Client: A tyrosine on a short helix of the target faces several aromatic rings of my 65-residue minibinder. The target is a lipid/polyisoprenoid-binding YceI-like domain-containing protein from Cyclobacteriaceae.

Target: MSRFRYLLVSCFLLFSSIGYSQEFLTESGYVNFLSKASLNEFNGESKQLNGLVDLDKNLLDFYIDLNTLKTGIGLRDRHMRENYLETHKYQFAEFTGKIAEGPELKPGESRKVTAKGKFKIHGVEREIEVPGTIKRINDSNLELEANFKVILSDYKIDIPKVMFYELSEEQSVTIKATLKKK

Starting binder: DYEDMSVEELKYHTSFAIYERFKDGLDGNGVLSPEARALFFRLYDIAQNGDDPQKELAEFLKSLQ

The predicted pose of the binder on its target:
């Protein structure tokens, strides 16, 4: 009798979880930024973007540990963490926002969207609009791509004027993720 | 040390060495001194047009240390 009751509770919880969620998650999303200075150009990237998309609530919640960003040059990576982003104080960049309500996104369907929300980096939060594309690959998988610009001074991230030949004030950010239903 | 670095690594290390030398040397309008500007243009000329950019940048970086 006790084993039968535990079995019923386990089956009920599993059945309820399957029926409930339009939440899609990733822990391995892709972030790239492009720094285009007057005499130099480089990329930084990470494959550790964390994200949640809730298609019922039209909610987006993303964050990245900025210590995972790499530019291919160790000294530059250290300066980015220590001198510019100050990741010991401000470890994460975060975005929390919404997309407009619309028809249900069916398997195989793509949609151009604009996410409106708050982007926080270096302890500074600003409202931004992020254009992108969301694709429902199938019942269990979303694909997301987005592009936006970050102006470093908007977030009190100062680069010395001496370095403007090497480092850009403006970063062109690209996001790509495949998110799995939970 | 410098001899094991790529051209791209040497470019960044050298740009930072110029910054360290001149970080307090902006004029009242925030403009780089002519000397600092000349060193940056020399850096990028070597990187783009040098006969042996890796060796030449390594020597240039050493001269700034």
């Amino acid at each position: 009798m006790s084993r039968f009751r535990y079995l019923l509770v386990s089956c009920f919880l599993l059945f309820s979880s399957i029926g409930y969620s339009q939440e899609f998650l990733t822990e391995s999303g892709y972030v790239n930024f492009l720094s285009k200075a007057s005499l130099n150009e480089f990329n930084g990237e990470s494959k550790q973007l964390n994200g949640l998309v809730d298609l019922d609530k039209n909610l987006l919640d993303f964050y990245i540990d900025l210590n995972t960003l790499k530019t291919g040059i160790g000294l530059r990576d250290r300066h980015m963490r220590e001198n510019y982003l100050e990741t010991h104080k401000y470890q994460f960049a975060e975005f929390t926002g919404k997309i407009a309500e619309g028809p249900e996104l069916k398997p195989g369907e793509s949609r151009k969207v604009t996410a409106k929300g708050k982007f926080k980096i270096h302890g500074v939060e600003r409202e931004i609009e992020v254009p992108g594309t969301i694709k429902r690959i199938n019942d269990s998988n979303l694909e997301l791509e987005a592009n936006f610009k970050v102006i470093l001074s908007d977030y009190k991230i100062d680069i010395p004027k001496v370095m403007f030949y090497e480092l850009s004030e403006e970063q062109s950010v690209t996001i790509k993720a495949t998110l799995k239903k939970k | 040390d410098y001899e094991d670095m790529s051209v791209e690594e040497l470019k960044y290390h050298t740009s930072f060495a110029i910054y360290e030398r001149f970080k307090d040397g902006l004029d009242g309008n925030g403009v780089l001194s002519p000397e600092a500007r000349a060193l940056f243009f020399r850096l990028y000329d070597i990187a783009q047009n040098g006969d042996d950019p890796q060796k030449e940048l390594a020597e240039f970086l050493k001269s700034l240390q």

Consultant: All structures and binding effects here are computed, not measured. Each round substitutes binder residues in the best design so far, and only improvements carry forward.

Client: Binder Tyr12 lies against target Ile73, Leu75, Arg76 and Glu166 and hydrogen-bonds to His79; binder Phe40 touches target Val162 and Tyr165. Is Y12R+F40W likely to make the binder stickier?

Consultant: No, likely far less sticky. No reliable pose emerges, so neither substitution can be singled out.

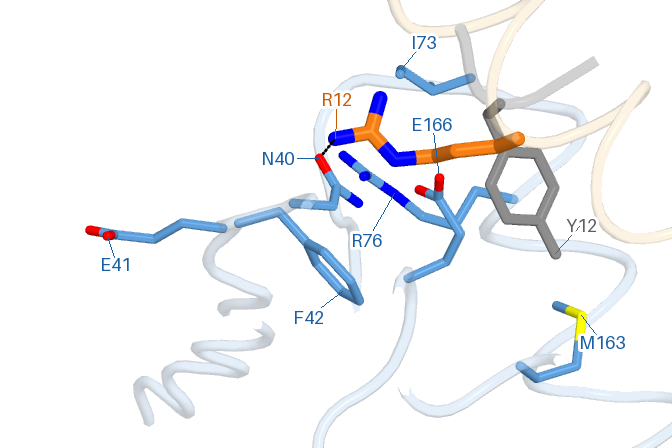
Y12R, old side chain gray and new orange, with target residues including Ile73, Arg76 and Glu166 in blue. In every panel, a dashed line is a polar contact in that particular model; the discussion ignores those that don't recur across predictions.

Client: Binder loop residue Leu32 touches target Val162 and Tyr165. Does L32K give the target a stronger partner?

Consultant: No, a predicted equivalent. Lysine makes no lasting contact, but binder Tyr44 gains a hydrogen bond to target Tyr165's backbone, perhaps compensating.

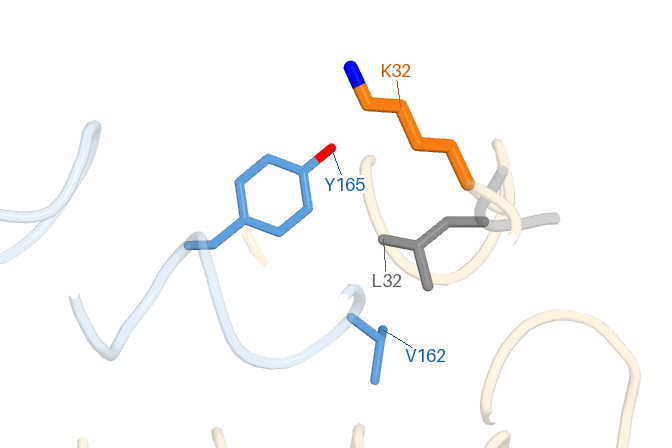
L32K beside target Val162 and Tyr165.

Client: Arg37, on the binder's second helix, grazes target Tyr165. Does R37T sacrifice binding strength?

Consultant: No, predicted strength is preserved. Threonine also just brushes that ring, suggesting a peripheral position.

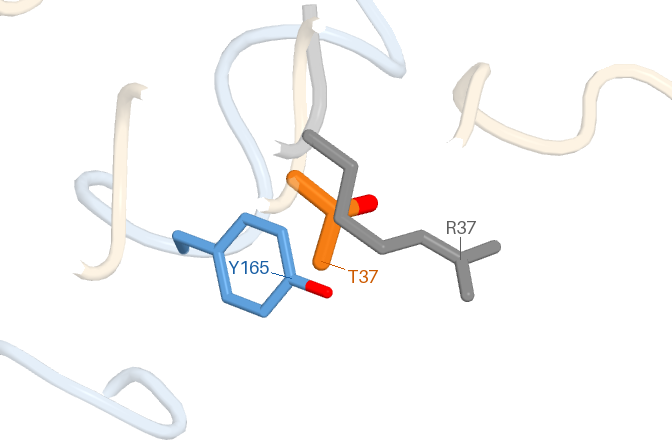
R37T beside target Tyr165.

Client: Binder Tyr12 nestles against target Leu75, Arg76 and His79, while loop residue Gly30 skims target Lys161. Is Y12A+G30W likely to be stickier?

Consultant: No, likely much less sticky, with no dependable pose. Removing tyrosine's ring is a plausible cause, though tryptophan could also strain the loop.

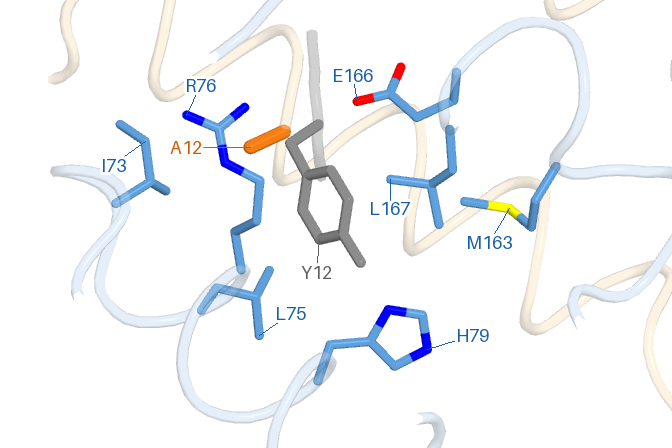
Y12A with target residues including Leu75, Arg76 and His79.

Client: Does replacing only that tyrosine, with Y12E, make a stronger partner?

Consultant: No, a weaker one is predicted. Glutamate still touches target Leu75 and Arg76 but loses the other contacts, including the His79 hydrogen bond. A small, charged side chain probably fills this pocket poorly.

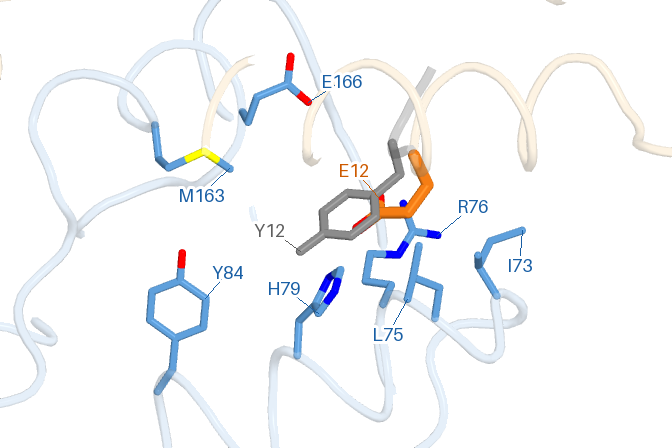
Y12E with target residues including Leu75, Arg76 and His79.

Client: Binder Leu32 and Phe40 touch target Val162 and Tyr165; binder Tyr44 contacts target Leu39 and Tyr165 and hydrogen-bonds to Glu166. Does L32N+F40Y+Y44R sacrifice strength?

Consultant: Yes, predicted strength falls. Binder Tyr40 keeps phenylalanine's contacts, but Asn32 disengages and Arg44 retains only target Leu39. Thinner packing around target Tyr165 may be responsible.

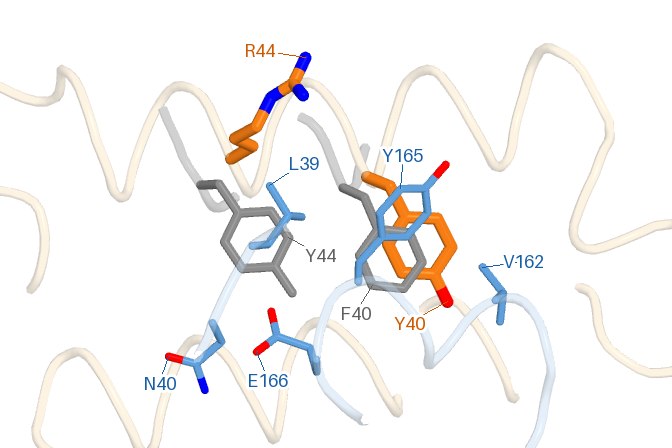
F40Y and Y44R near target Leu39, Val162, Tyr165 and Glu166.

Client: On the binder's first helix, Glu8 grazes target Asn40 and Ile73, and Phe16 touches target His79. Is E8K+F16Y+F40A, which also removes the ring against target Val162 and Tyr165, likely to be stickier?

Consultant: No, likely less sticky. Binder Lys8 stays marginal and Tyr16 adds target Met163, but Ala40 loses target Val162. That gap may matter, though contacts also shift elsewhere.

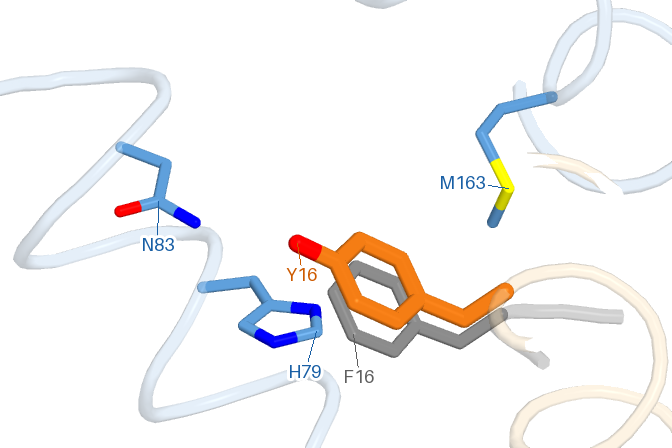
F16Y near target His79, Asn83 and Met163.

Client: Binder Phe40, on the second helix, still rests on target Val162 and Tyr165. Does F40Q make a stronger partner?

Consultant: Yes, a stronger partner is predicted, and it becomes the best design so far. Glutamine stays against target Tyr165 and hydrogen-bonds to Val162's backbone, which phenylalanine's ring cannot do. New hydrogen bonds from binder Lys11 to target Leu39's backbone and binder Tyr12 to target Tyr84 may also help.

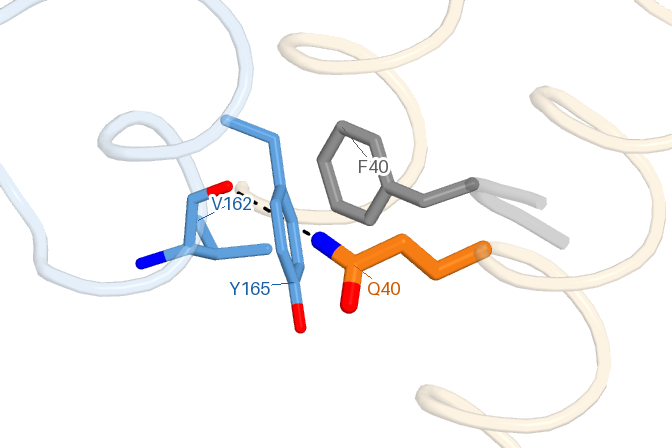
F40Q beside target Val162 and Tyr165.

Client: With Gln40 in place, binder His13 touches target Leu75, and binder Leu32 touches target Val162. Does H13D+L32K sacrifice strength?

Consultant: Yes, modelled strength drops. Binder Asp13 keeps its contact, while Lys32 lets go. Charge beside the nonpolar target Leu75 may be costly, since L32K was neutral earlier, although that was before F40Q.

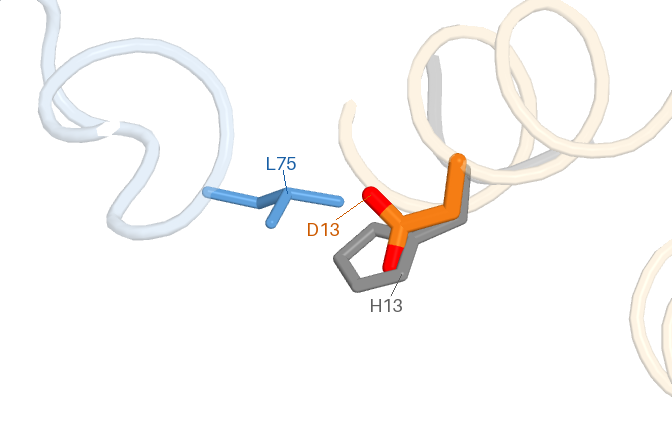
H13D beside target Leu75.

Client: Tyr19, on the binder's first helix, covers target Pro160 and Val162. Is Y19I likely to be stickier?

Consultant: No, likely less sticky. Isoleucine touches target Val162 and Met163 but loses Pro160, perhaps because it lacks the ring's reach.

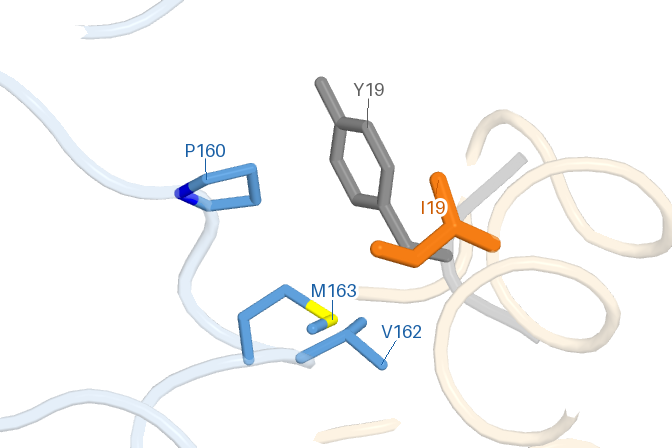
Y19I near target Pro160, Val162 and Met163.

Client: Tyr44, on the binder's second helix, meets target Leu39, Tyr165 and Glu166, hydrogen-bonding to the glutamate. Does Y44R make a stronger partner?

Consultant: No, a weaker one is expected. Arginine keeps only target Leu39 and forms no salt bridge with Glu166. Opposite charge apparently cannot replace a well-placed ring and hydroxyl.

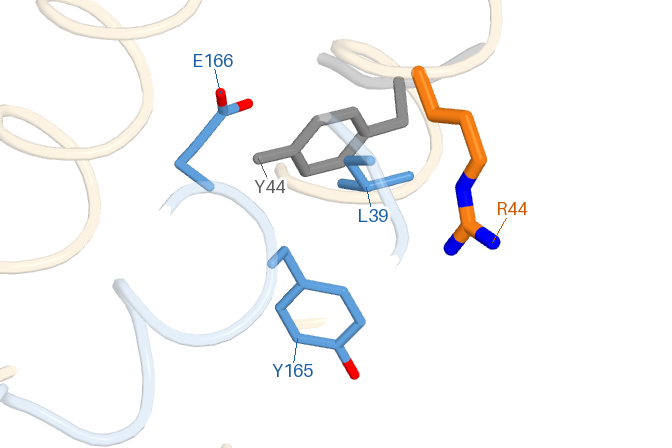
Y44R near target Leu39, Tyr165 and Glu166.

Client: Binder Glu9 touches target Ile73, and binder Tyr19 covers target Pro160 and Val162. Does E9F+Y19D sacrifice strength?

Consultant: Yes, computed strength is sacrificed. Both replacements keep those neighbours, so the contacts explain little. Burying aspartate against nonpolar residues is one possible cost.

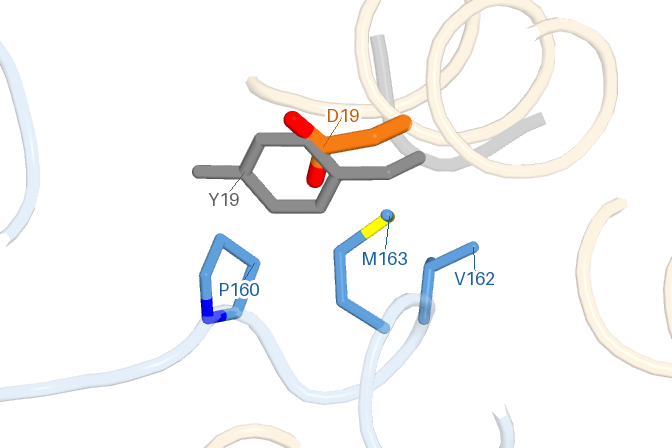
Y19D near target Pro160, Val162 and Met163.

Client: Binder Tyr12 hydrogen-bonds to target His79 and Tyr84, binder Phe16 touches that histidine, and binder Tyr19 covers target Pro160 and Val162. Is Y12F+F16N+Y19L likely to be stickier?

Consultant: No, likely far less sticky, and the pose is uncertain. Phenylalanine lacks the hydrogen-bonding hydroxyl, but losing the other two rings could matter as well.

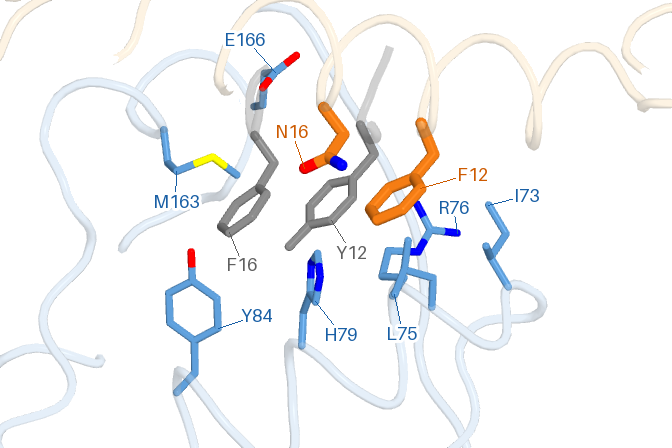
Y12F and F16N with target residues including His79, Tyr84 and Met163.

Client: Binder Phe16 and Tyr19 have those same contacts, and Gln48, on the second helix, grazes target Leu39. Does F16A+Y19I+Q48M make a stronger partner?

Consultant: Yes, a stronger one is predicted, and all three carry forward. Binder Ile19 now spans target Pro160, Val162 and Met163, while binder Ala16 and Met48 make only glancing contact. Binder Lys11 gains a salt bridge to target Glu166, and binder Leu26 and Gly30 engage target Lys161. Since Y19I alone fared worse, its companions seem to matter; perhaps alanine lets the helix settle differently.

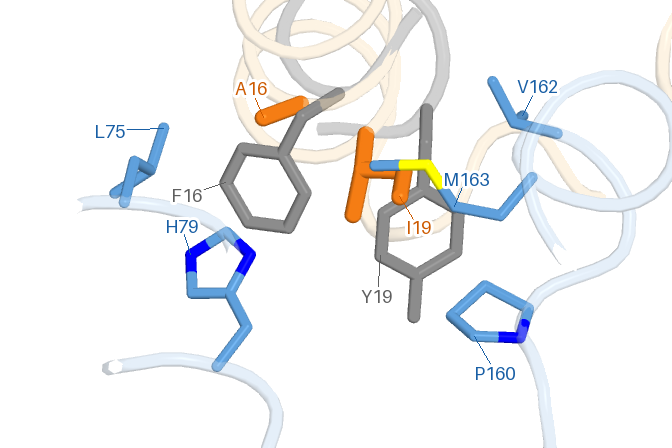
Y19I and F16A near target His79, Pro160, Val162 and Met163.

Client: In the binder's loop, Val31 skims target Lys161 and Leu32 touches target Val162. Does V31N+L32M sacrifice strength?

Consultant: No, predicted strength improves, and both are kept. Binder Met32 reaches target Lys161 as well as Val162, while binder Asn31 remains marginal. Methionine's flexible, nonpolar chain may fit better, though neither substitution appears alone.

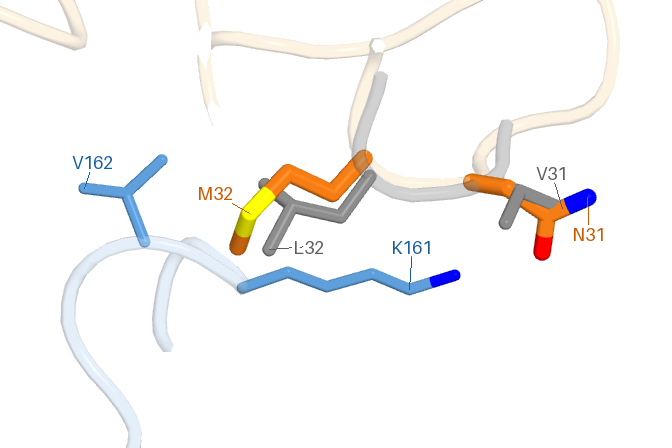
L32M and V31N beside target Lys161 and Val162.

Client: Binder Glu8 now touches target Ile73 and forms a salt bridge with Arg76. Binder Lys11 hydrogen-bonds to target Leu39's backbone and touches Glu166; binder Asp24 grazes target Val162. Is E8W+K11E+D24N likely to be stickier?

Consultant: No, likely far less sticky, without a trustworthy pose. Removing the salt bridge and placing an acid near target Glu166 plausibly spoil the charge pairing.

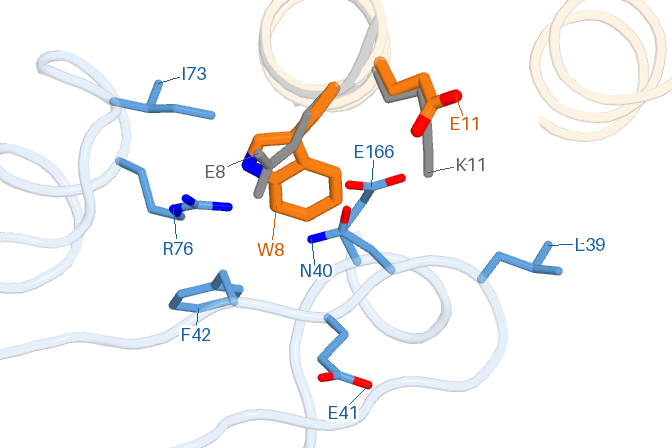
E8W and K11E, laid onto the earlier design's pose, near target Leu39, Ile73, Arg76 and Glu166.

Client: Binder Met32 touches target Lys161 and Val162; binder Tyr44 meets target Leu39, Tyr165 and Glu166. Does M32Q+Y44Q make a stronger partner?

Consultant: No, a much weaker one is predicted. Binder Gln32 keeps only target Val162. Binder Gln44 still touches target Leu39 and Tyr165 and hydrogen-bonds to Glu166, so the loss may reflect reduced nonpolar bulk at either position.

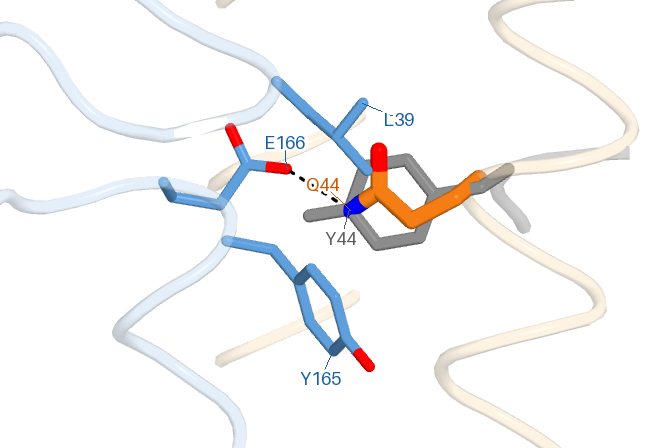
Y44Q near target Leu39, Tyr165 and Glu166.

Client: Which design is best overall?

Consultant: The one carrying F16A+Y19I+V31N+L32M+F40Q+Q48M, predicted to bind far better than the start, with a confidently modelled interface.

Final binder: DYEDMSVEELKYHTSAAIIERFKDGLDGNGNMSPEARALQFRLYDIAMNGDDPQKELAEFLKSLQ

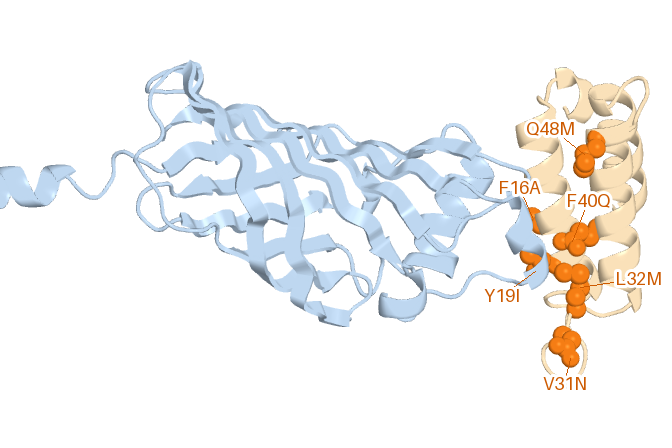
The final complex, target pale blue and binder pale orange, with side chains that differ from the start as orange spheres.

Client: What does this target want from a binder?

Consultant: The predictions favor two binder tyrosines: Tyr12 among target Leu75, Arg76 and His79, and Tyr44 against target Leu39, Tyr165 and Glu166. At binder position 40, they favor glutamine, which hydrogen-bonds to target Val162's backbone.

They also favor nonpolar cover for target Pro160 through Met163, supplied by binder Ile19 and Met32, each an improvement only alongside other substitutions. Binder Glu8 and Lys11 appear to suit the opposite charges of target Arg76 and Glu166.

They argue against replacing either tyrosine and, less certainly, against acids at binder positions 11, 13 and 19.